The site on the ATP synthase CF1 epsilon subunit poses a mixed chemical problem. Aliphatic and aromatic side chains lie among charged ones across strands, loops and helices, so a binder has to cover nonpolar surface without leaving buried charges unpaired.

Target sequence: MLLKTKIIATNRTVEHKVQQAVLPTLSGEIGILPNHIPILTGLETGVVRLKIDGRWLPIIIVDGIAKVNNNELVLIVRILEEIQDLGEITLDQAKQALTEATEACTKATNPKDRLLATINFRRTLARYQALAFSANSSQI

Starting antibody Fv: VH: QVQLQQSGPDVVRPGVSVKISCKGSGYDFTGLFIHWVKQSHAKSLEWIGVINFEKGKTKYNQKFKGKAAITVDKSSSTAYLELARLTSEDSAIYYCASNFLDSPMAYWGQGTSVTVSS VL: DIVLTQSPATLSVTPGDSVSLSCRASQTVEYELHWYQQKSHESPRLLIKYVVERASGIPSRFSGSGSGTDFTLSINSVETEDFGMYFCQQDENYPFTFGAGTKLELK

A model of the two together, with the target as the first chain:
Amino acid sequence: MLLKTKIIATNRTVEHKVQQAVLPTLSGEIGILPNHIPILTGLETGVVRLKIDGRWLPIIIVDGIAKVNNNELVLIVRILEEIQDLGEITLDQAKQALTEATEACTKATNPKDRLLATINFRRTLARYQALAFSANSSQI
Amino acid sequence: QVQLQQSGPDVVRPGVSVKISCKGSGYDFTGLFIHWVKQSHAKSLEWIGVINFEKGKTKYNQKFKGKAAITVDKSSSTAYLELARLTSEDSAIYYCASNFLDSPMAYWGQGTSVTVSS
Amino acid sequence: DIVLTQSPATLSVTPGDSVSLSCRASQTVEYELHWYQQKSHESPRLLIKYVVERASGIPSRFSGSGSGTDFTLSINSVETEDFGMYFCQQDENYPFTFGAGTKLELK
């Protein structure tokens, strides 16, 4: 049984039939299987994970909503990035960017800068996680 | 939301084995990792190991190799921790905890008290 | 094994005080440092993940900071429900390890 999954961003749409999806929702990560009950939920910046043919595909998203109905998962997101979109960024560069983002969160002295640093941290973390997963750098 | 329900407390004699269960509910547990954590009377927390629920593959803290065995039963959405050849040093609260891929341990069972009494 | 050293062991405060709890790692744990709260007779609860990110449902009075080997959990204006144990935890390297905890208690 497969779940029809569509991810819609401003300039592109990605479609897959998946065995499972894991979504970064505002209330935590949730798993969606085929024939899941209807839901509508907010998404935070992070990694959507799609299980296709026994393998997980990471997709980076920035803000959005997810709707499940009639065995179809639809994500409407502001930004969508796939691994091939990151092809010029090395794992070491992504790690360095994440270290810098963590330091920026630590050094922020006012609420506005802390919020902006946190948003950047989440996107940077998502990019690093997607790249690390694609490098298959230690999986259990 | 993921919920983890553990088996009840055990009082056992030295030298026997105990098997603790951790039953998951809420969502499908494919893609979850189930961790086991020991909390001794000094309140310290020790990571025992992890199992990939779908694949059954494990990783153990070397300290617990030969002591602990982690297994799953997919049909019942249950993970197990078996502790062998119990001594008084094994008296503790044992937690199961879970995460979806690459997330920290976000979902915790209520804990299972094991008391080894002579 | 990576050793996480938490200080102080006990922190006695009055509600409304702001506090900082320290966690130092024996080697770098990158961004893989998390904080848990454990109240009396309860399971651990995830508070802060990846040094700086609040877990779902965690009040904004909790924040995390740090880099390298030195990390801090801050609680701005402690409330009575915040009393309990606080643990840091790393998952950069196997085996995963916890600090010994800081007890936050009423003065």

All structures and effects described here come from computed assessments of the interface, not from experiment. Numbering is sequential along each chain. Binder residues are marked VH or VL, and unmarked residues belong to the target. Each step mutates the parent sequence, meaning the best design so far, and is compared with it.

## Step 1

VH D28Y/S103D with VL E30L ranks far worse. In the parent sequence, VH Asp28 rests against Leu33, VH Ser103 hydrogen-bonds to Glu29, and VL Glu30 grazes Lys95 and Thr99. The variant cannot be placed reliably, so its contacts are unknown. One plausible cost is that VH Asp103 offers acidic Glu29 a negative charge in place of a hydrogen-bond donor. The parent sequence stays.

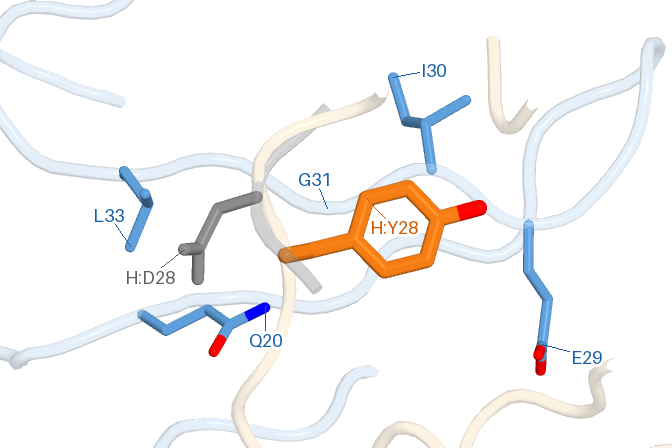
VH D28Y laid onto the parent pose near Gly31 and Leu33, with the old side chain gray, the new one orange and target residues blue. Only one of the repeated predictions is pictured each time, with dashes for its possible hydrogen bonds; the text goes by what most predictions agree on, which may be fewer bonds.

## Step 2

VH F100D with VL E53Q is predicted to impair binding greatly and is discarded. Glutamine should relieve the repulsion between VL Glu53 and Glu44, but aspartate removes the VH Phe100 ring from Val22 and Glu29 and probably brings two acids together. This may outweigh any relief, though there is no dependable model of the complex to confirm it.

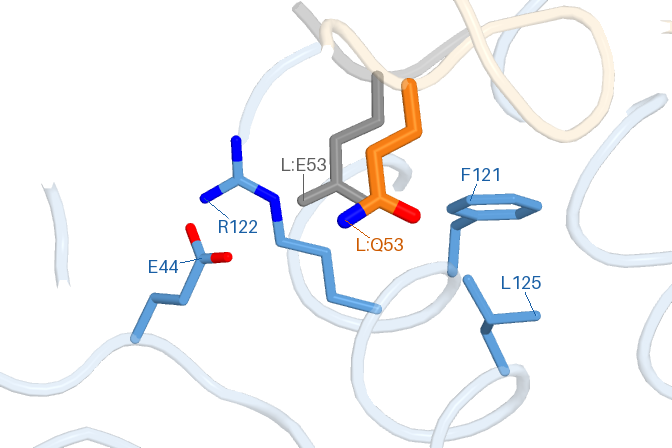
VL E53Q with target Glu44, Phe121, Arg122 and Leu125.

## Step 3

VH V50F with VL V52L ranks lower and is set aside. VH Val50 lies at the edge of Ile140, while VL Val52 meets Cys105 and Phe121 on the helices. Both replacements add bulk and could cause crowding, but the variant's placement is too uncertain to blame either.

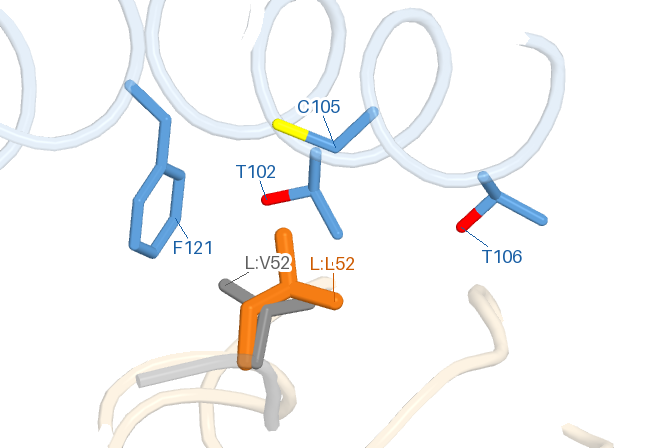
VL V52L with target Thr102, Cys105, Thr106 and Phe121.

## Step 4

VH N99A with VL V52L ranks better and becomes the parent sequence. The longer VL Leu52 keeps Phe121 and touches Thr102 instead of Cys105. VH position 99 makes no lasting target contact as either residue, so any effect there is probably indirect. VL Tyr31 gains a hydrogen bond to Thr99, while VH Asn52 loses one to the Ile140 backbone.

Neither mutation can be credited alone. Still, the leucine is evidently tolerated, which casts suspicion on VH V50F in step 3.

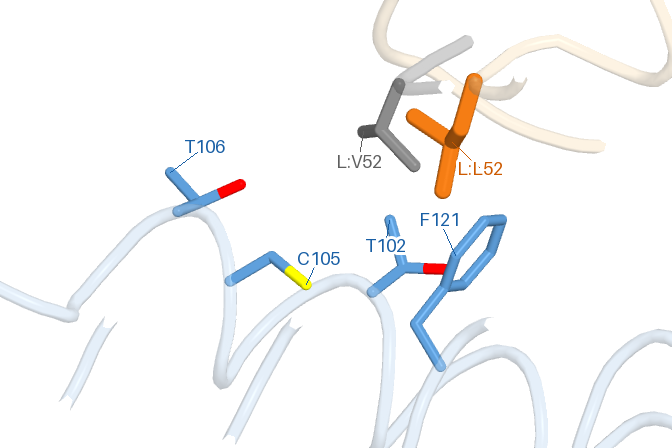
VL V52L among target Thr102, Cys105, Thr106 and Phe121.

## Step 5

With VH D28F and VL Y31F, the design is more likely to bind, by the model. Lacking the hydroxyl, VL Phe31 gives up hydrogen bonding to Thr99 but lies against both Thr99 and Leu98, whose methyl groups may suit a plain aromatic ring. VH Phe28 touches Leu33 less than the aspartate does, while neighboring VH Tyr27 gains Ile37. These contacts do not clearly explain the gain. Both mutations carry forward.

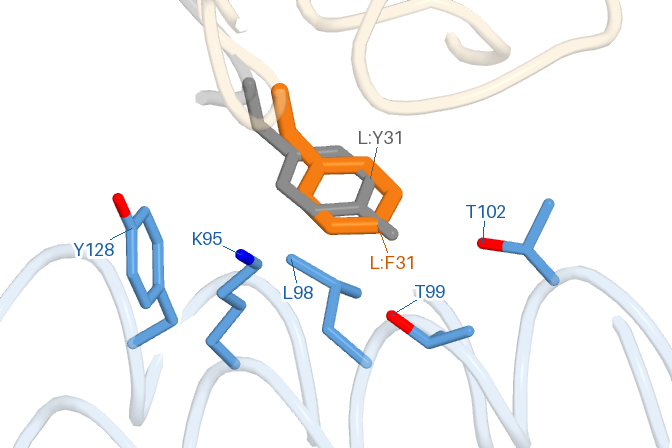
VL Y31F with target Lys95, Leu98, Thr99 and Tyr128.

## Step 6

VH Y27F/K57R with VL Y50R ranks far lower and is dropped. In the parent sequence, VH Tyr27 contacts His36 and Ile37, VH Lys57 lies along Ile140, and VL Tyr50 covers Leu125 while hydrogen-bonding to Gln129. No trustworthy arrangement emerges for the variant. VL Y50R is the sharpest chemical change, and a flexible cation may cover leucine poorly.

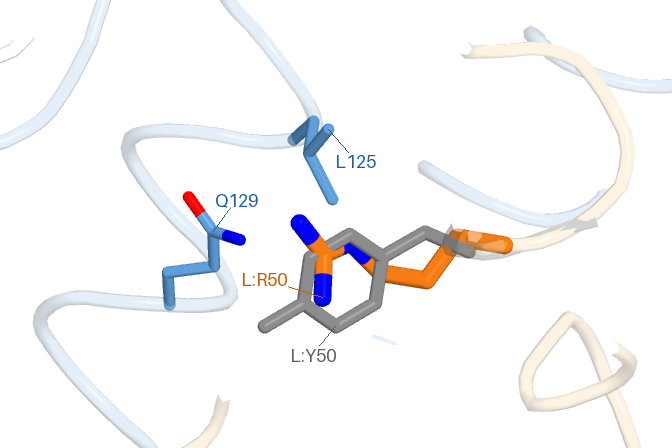
VL Y50R beside target Leu125 and Gln129.

## Step 7

VH K57E/L101G is predicted to impair binding. VH Leu101 fits against Arg49, Trp56 and Phe133, whereas glycine keeps only a faint contact with Phe133. VH Glu57 largely lets go of Ile140, and VH Phe100 loses Ile30 and Gly31. Lost nonpolar packing and a looser CDR-H3 probably outweigh gains such as a hydrogen bond from VL Glu32 to Tyr128. Neither mutation is kept.

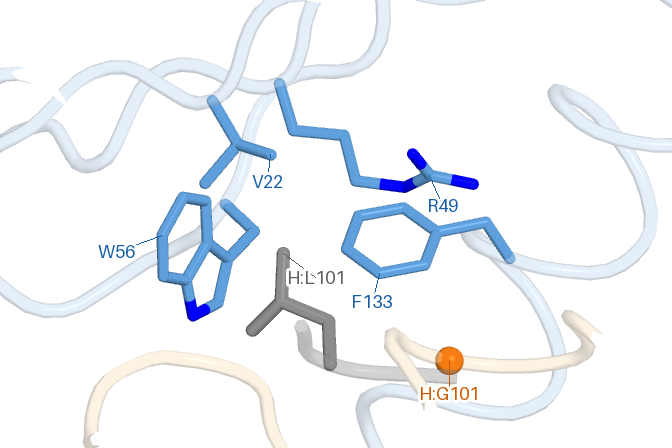
VH L101G with target Val22, Arg49, Trp56 and Phe133.

## Step 8

VH V50K with VL L52I ranks worse, leaving the parent sequence unchanged. VH Val50 sits against Ile140, but lysine scarcely engages it, and a charge is probably ill suited to that nonpolar neighbor. VL Ile52 keeps Phe121 and adds Cys105, although nearby VL Tyr50 loses its packing against Gln129. Either mutation could contribute.

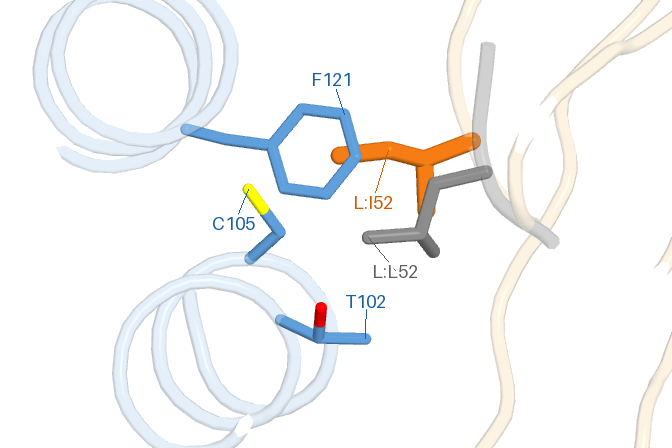
VL L52I with target Thr102, Cys105 and Phe121.

## Step 9

By the model, VH F33M/F100I is less likely to bind, and it is not retained. VH Met33 preserves the contact with Ile140. VH Ile100 holds Val22 and Glu29 but misses Ile30 and Gly31, which the phenylalanine reaches. Hydrogen bonds from VH Tyr107 to the Glu29 backbone and from VL Tyr50 to Gln129 also disappear. A broad, flat ring seems to cover this strand better than a branched side chain.

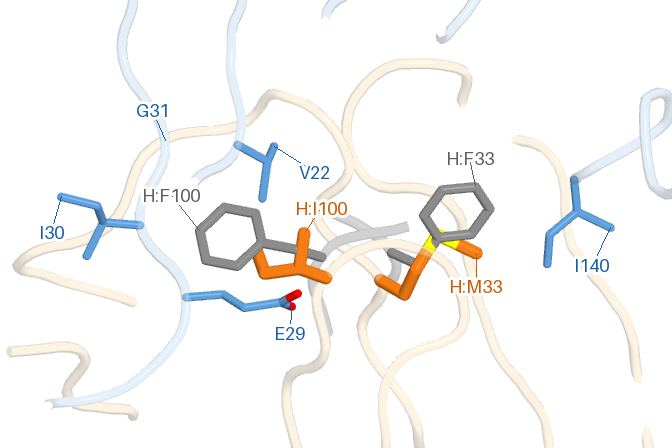
VH F33M/F100I with target Val22, Glu29, Ile30, Gly31 and Ile140.

## Step 10

VH G31I/S103D with VL E32L ranks lower. VH Asp103 forms a salt bridge with Arg49, but it trades the serine's hydrogen bond to Glu29 for a close approach of like charges, a likely penalty. VH Tyr107 also loses its bond to the Glu29 backbone. VH Gly31 skims Gln20 and Trp56, and its replacement finds no consistent partner in this model. VL position 32 stays marginal to Tyr128. The parent sequence stands.

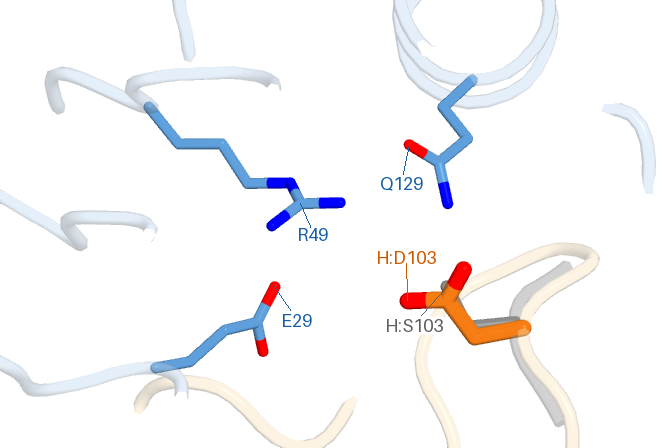
VH S103D near target Glu29, Arg49 and Gln129, with the old binder laid onto the new pose.

## Step 11

VH E54N/L101F with VL L52N is much less likely to bind, by the model, and is discarded. The mutations remove the charge that pairs VH Glu54 with Lys51, enlarge the residue facing Arg49, Trp56 and Phe133, and put an amide where VL Leu52 meets Phe121. Each could be costly, but the variant has no reliable structure to distinguish them.

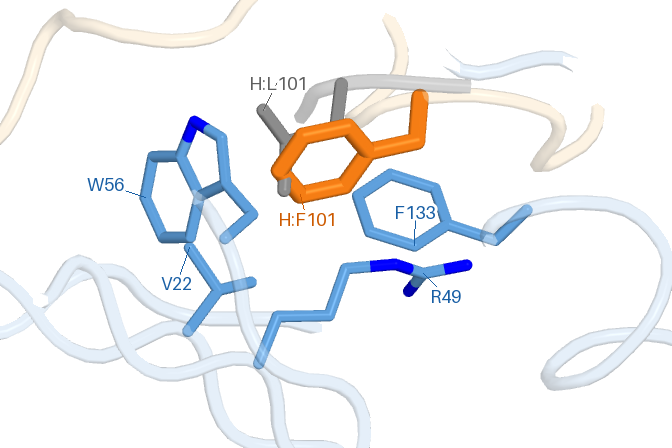
VH L101F with target Val22, Arg49, Trp56 and Phe133.

## Step 12

VL E30I/L52F/S56T ranks worse and is not carried forward. VL Phe52 extends from Phe121 to Thr102 and Cys105, and VL Thr56 adds hydrogen bonds to the backbone of Ser27 and Gly28. VL Ile30 touches Lys95 and Thr99 but forfeits the glutamate's salt bridge to Lys95. That loss, along with reduced packing by VH Tyr27, VH Phe100 and VL Tyr50, may cost more than the new contacts return.

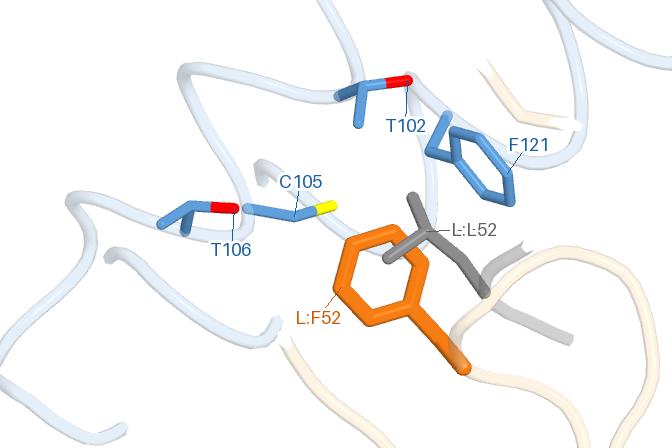
VL L52F with target Thr102, Cys105, Thr106 and Phe121.

## Step 13

VH G31I/F33H with VL R54L is predicted to improve binding, and all three mutations enter the parent sequence. Where glycine offers no side chain, VH Ile31 now nestles among Gln20, Val22, Gly31, Leu33 and Trp56 of the target. VH Tyr27 gains a hydrogen bond to the Leu33 backbone, and VH Ser103 gains one to Arg49. VH His33 keeps the contact with Ile140, and VL position 54 still has no regular partner.

Filling this largely nonpolar patch is the likeliest explanation. However, the same isoleucine does not settle there in step 10, so its contribution appears to depend on the accompanying mutations.

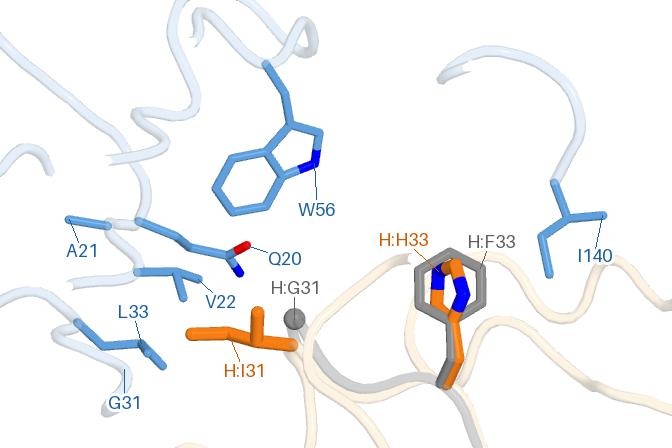
VH G31I/F33H with target Gln20, Val22, Gly31, Leu33, Trp56 and Ile140.

## Step 14

VH K59R with VL L52T ranks far worse and is dropped. Lysine and arginine at VH position 59 both only brush Ile140. In the current parent sequence, VL Leu52 spans Thr102, Cys105 and Phe121, whereas the shorter, more polar threonine reaches only Phe121. Reduced cover of the helices is the probable cause, though the two mutations are not tested separately.

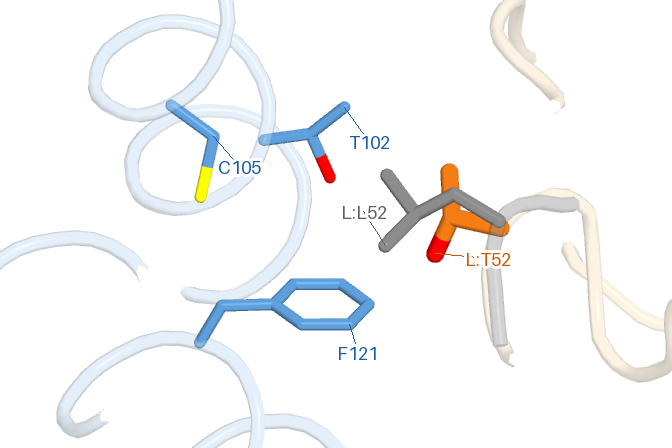
VL L52T with target Thr102, Cys105 and Phe121.

## Step 15

VH S103D with VL E32L/F96Y is predicted to impair binding severely, so the parent sequence stays. VH Ser103 hydrogen-bonds to both Glu29 and Arg49, while aspartate pairs with the arginine but sits close to the glutamate's like charge. VH Tyr27 loses its bond to the Leu33 backbone, and VH Ile31 slips off Leu33. The VL positions remain peripheral, which points to VH Asp103 as the likely liability.

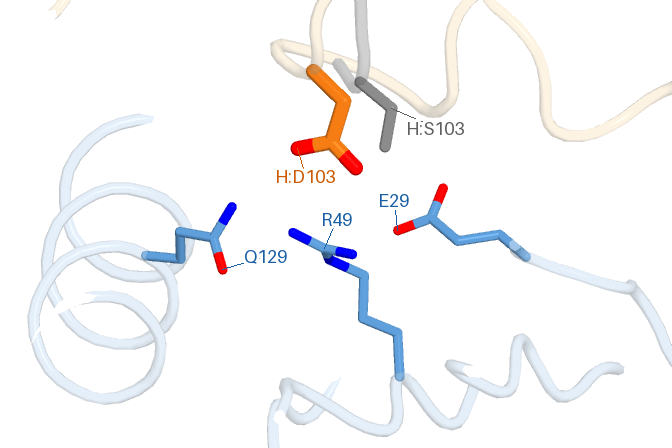
VH S103D with target Glu29, Arg49 and Gln129.

## What the predictions favor

The best design carries VH D28F/G31I/F33H/N99A and VL Y31F/V52L/R54L, from steps 4, 5 and 13. It ranks far higher than the start, and its interface is modelled with confidence.

Final sequence: VH: QVQLQQSGPDVVRPGVSVKISCKGSGYFFTILHIHWVKQSHAKSLEWIGVINFEKGKTKYNQKFKGKAAITVDKSSSTAYLELARLTSEDSAIYYCASAFLDSPMAYWGQGTSVTVSS VL: DIVLTQSPATLSVTPGDSVSLSCRASQTVEFELHWYQQKSHESPRLLIKYVLELASGIPSRFSGSGSGTDFTLSINSVETEDFGMYFCQQDENYPFTFGAGTKLELK

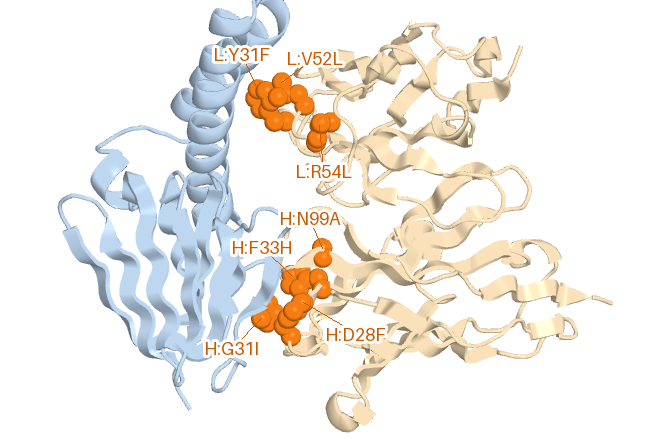
The final complex, with the target pale blue, the binder pale orange and side chains that differ from the start as orange spheres.

On the target's strands, the predictions favor nonpolar cover from isoleucine at VH 31, an aromatic ring at VH 100 and leucine at VH 101, with VH Tyr27 bonding to the adjoining loop. On the helices, they favor phenylalanine at VL 31, tyrosine at VL 50 and leucine at VL 52. The terminal Ile140 is held by VH His33, Val50, Asn52 and Lys57.

Among polar groups, they favor acids at VH 54, VH 102 and VL 30, facing Lys51, Arg49 and Lys95 respectively. A small neutral hydroxyl at VH 103 can serve both Glu29 and Arg49.

The predictions argue against acids near Glu29 at VH 100 or 103, glycine at VH 101, bulky or charged residues at VH 50, and polar residues at VL 52. Because every step combines mutations, each of these preferences remains an inference.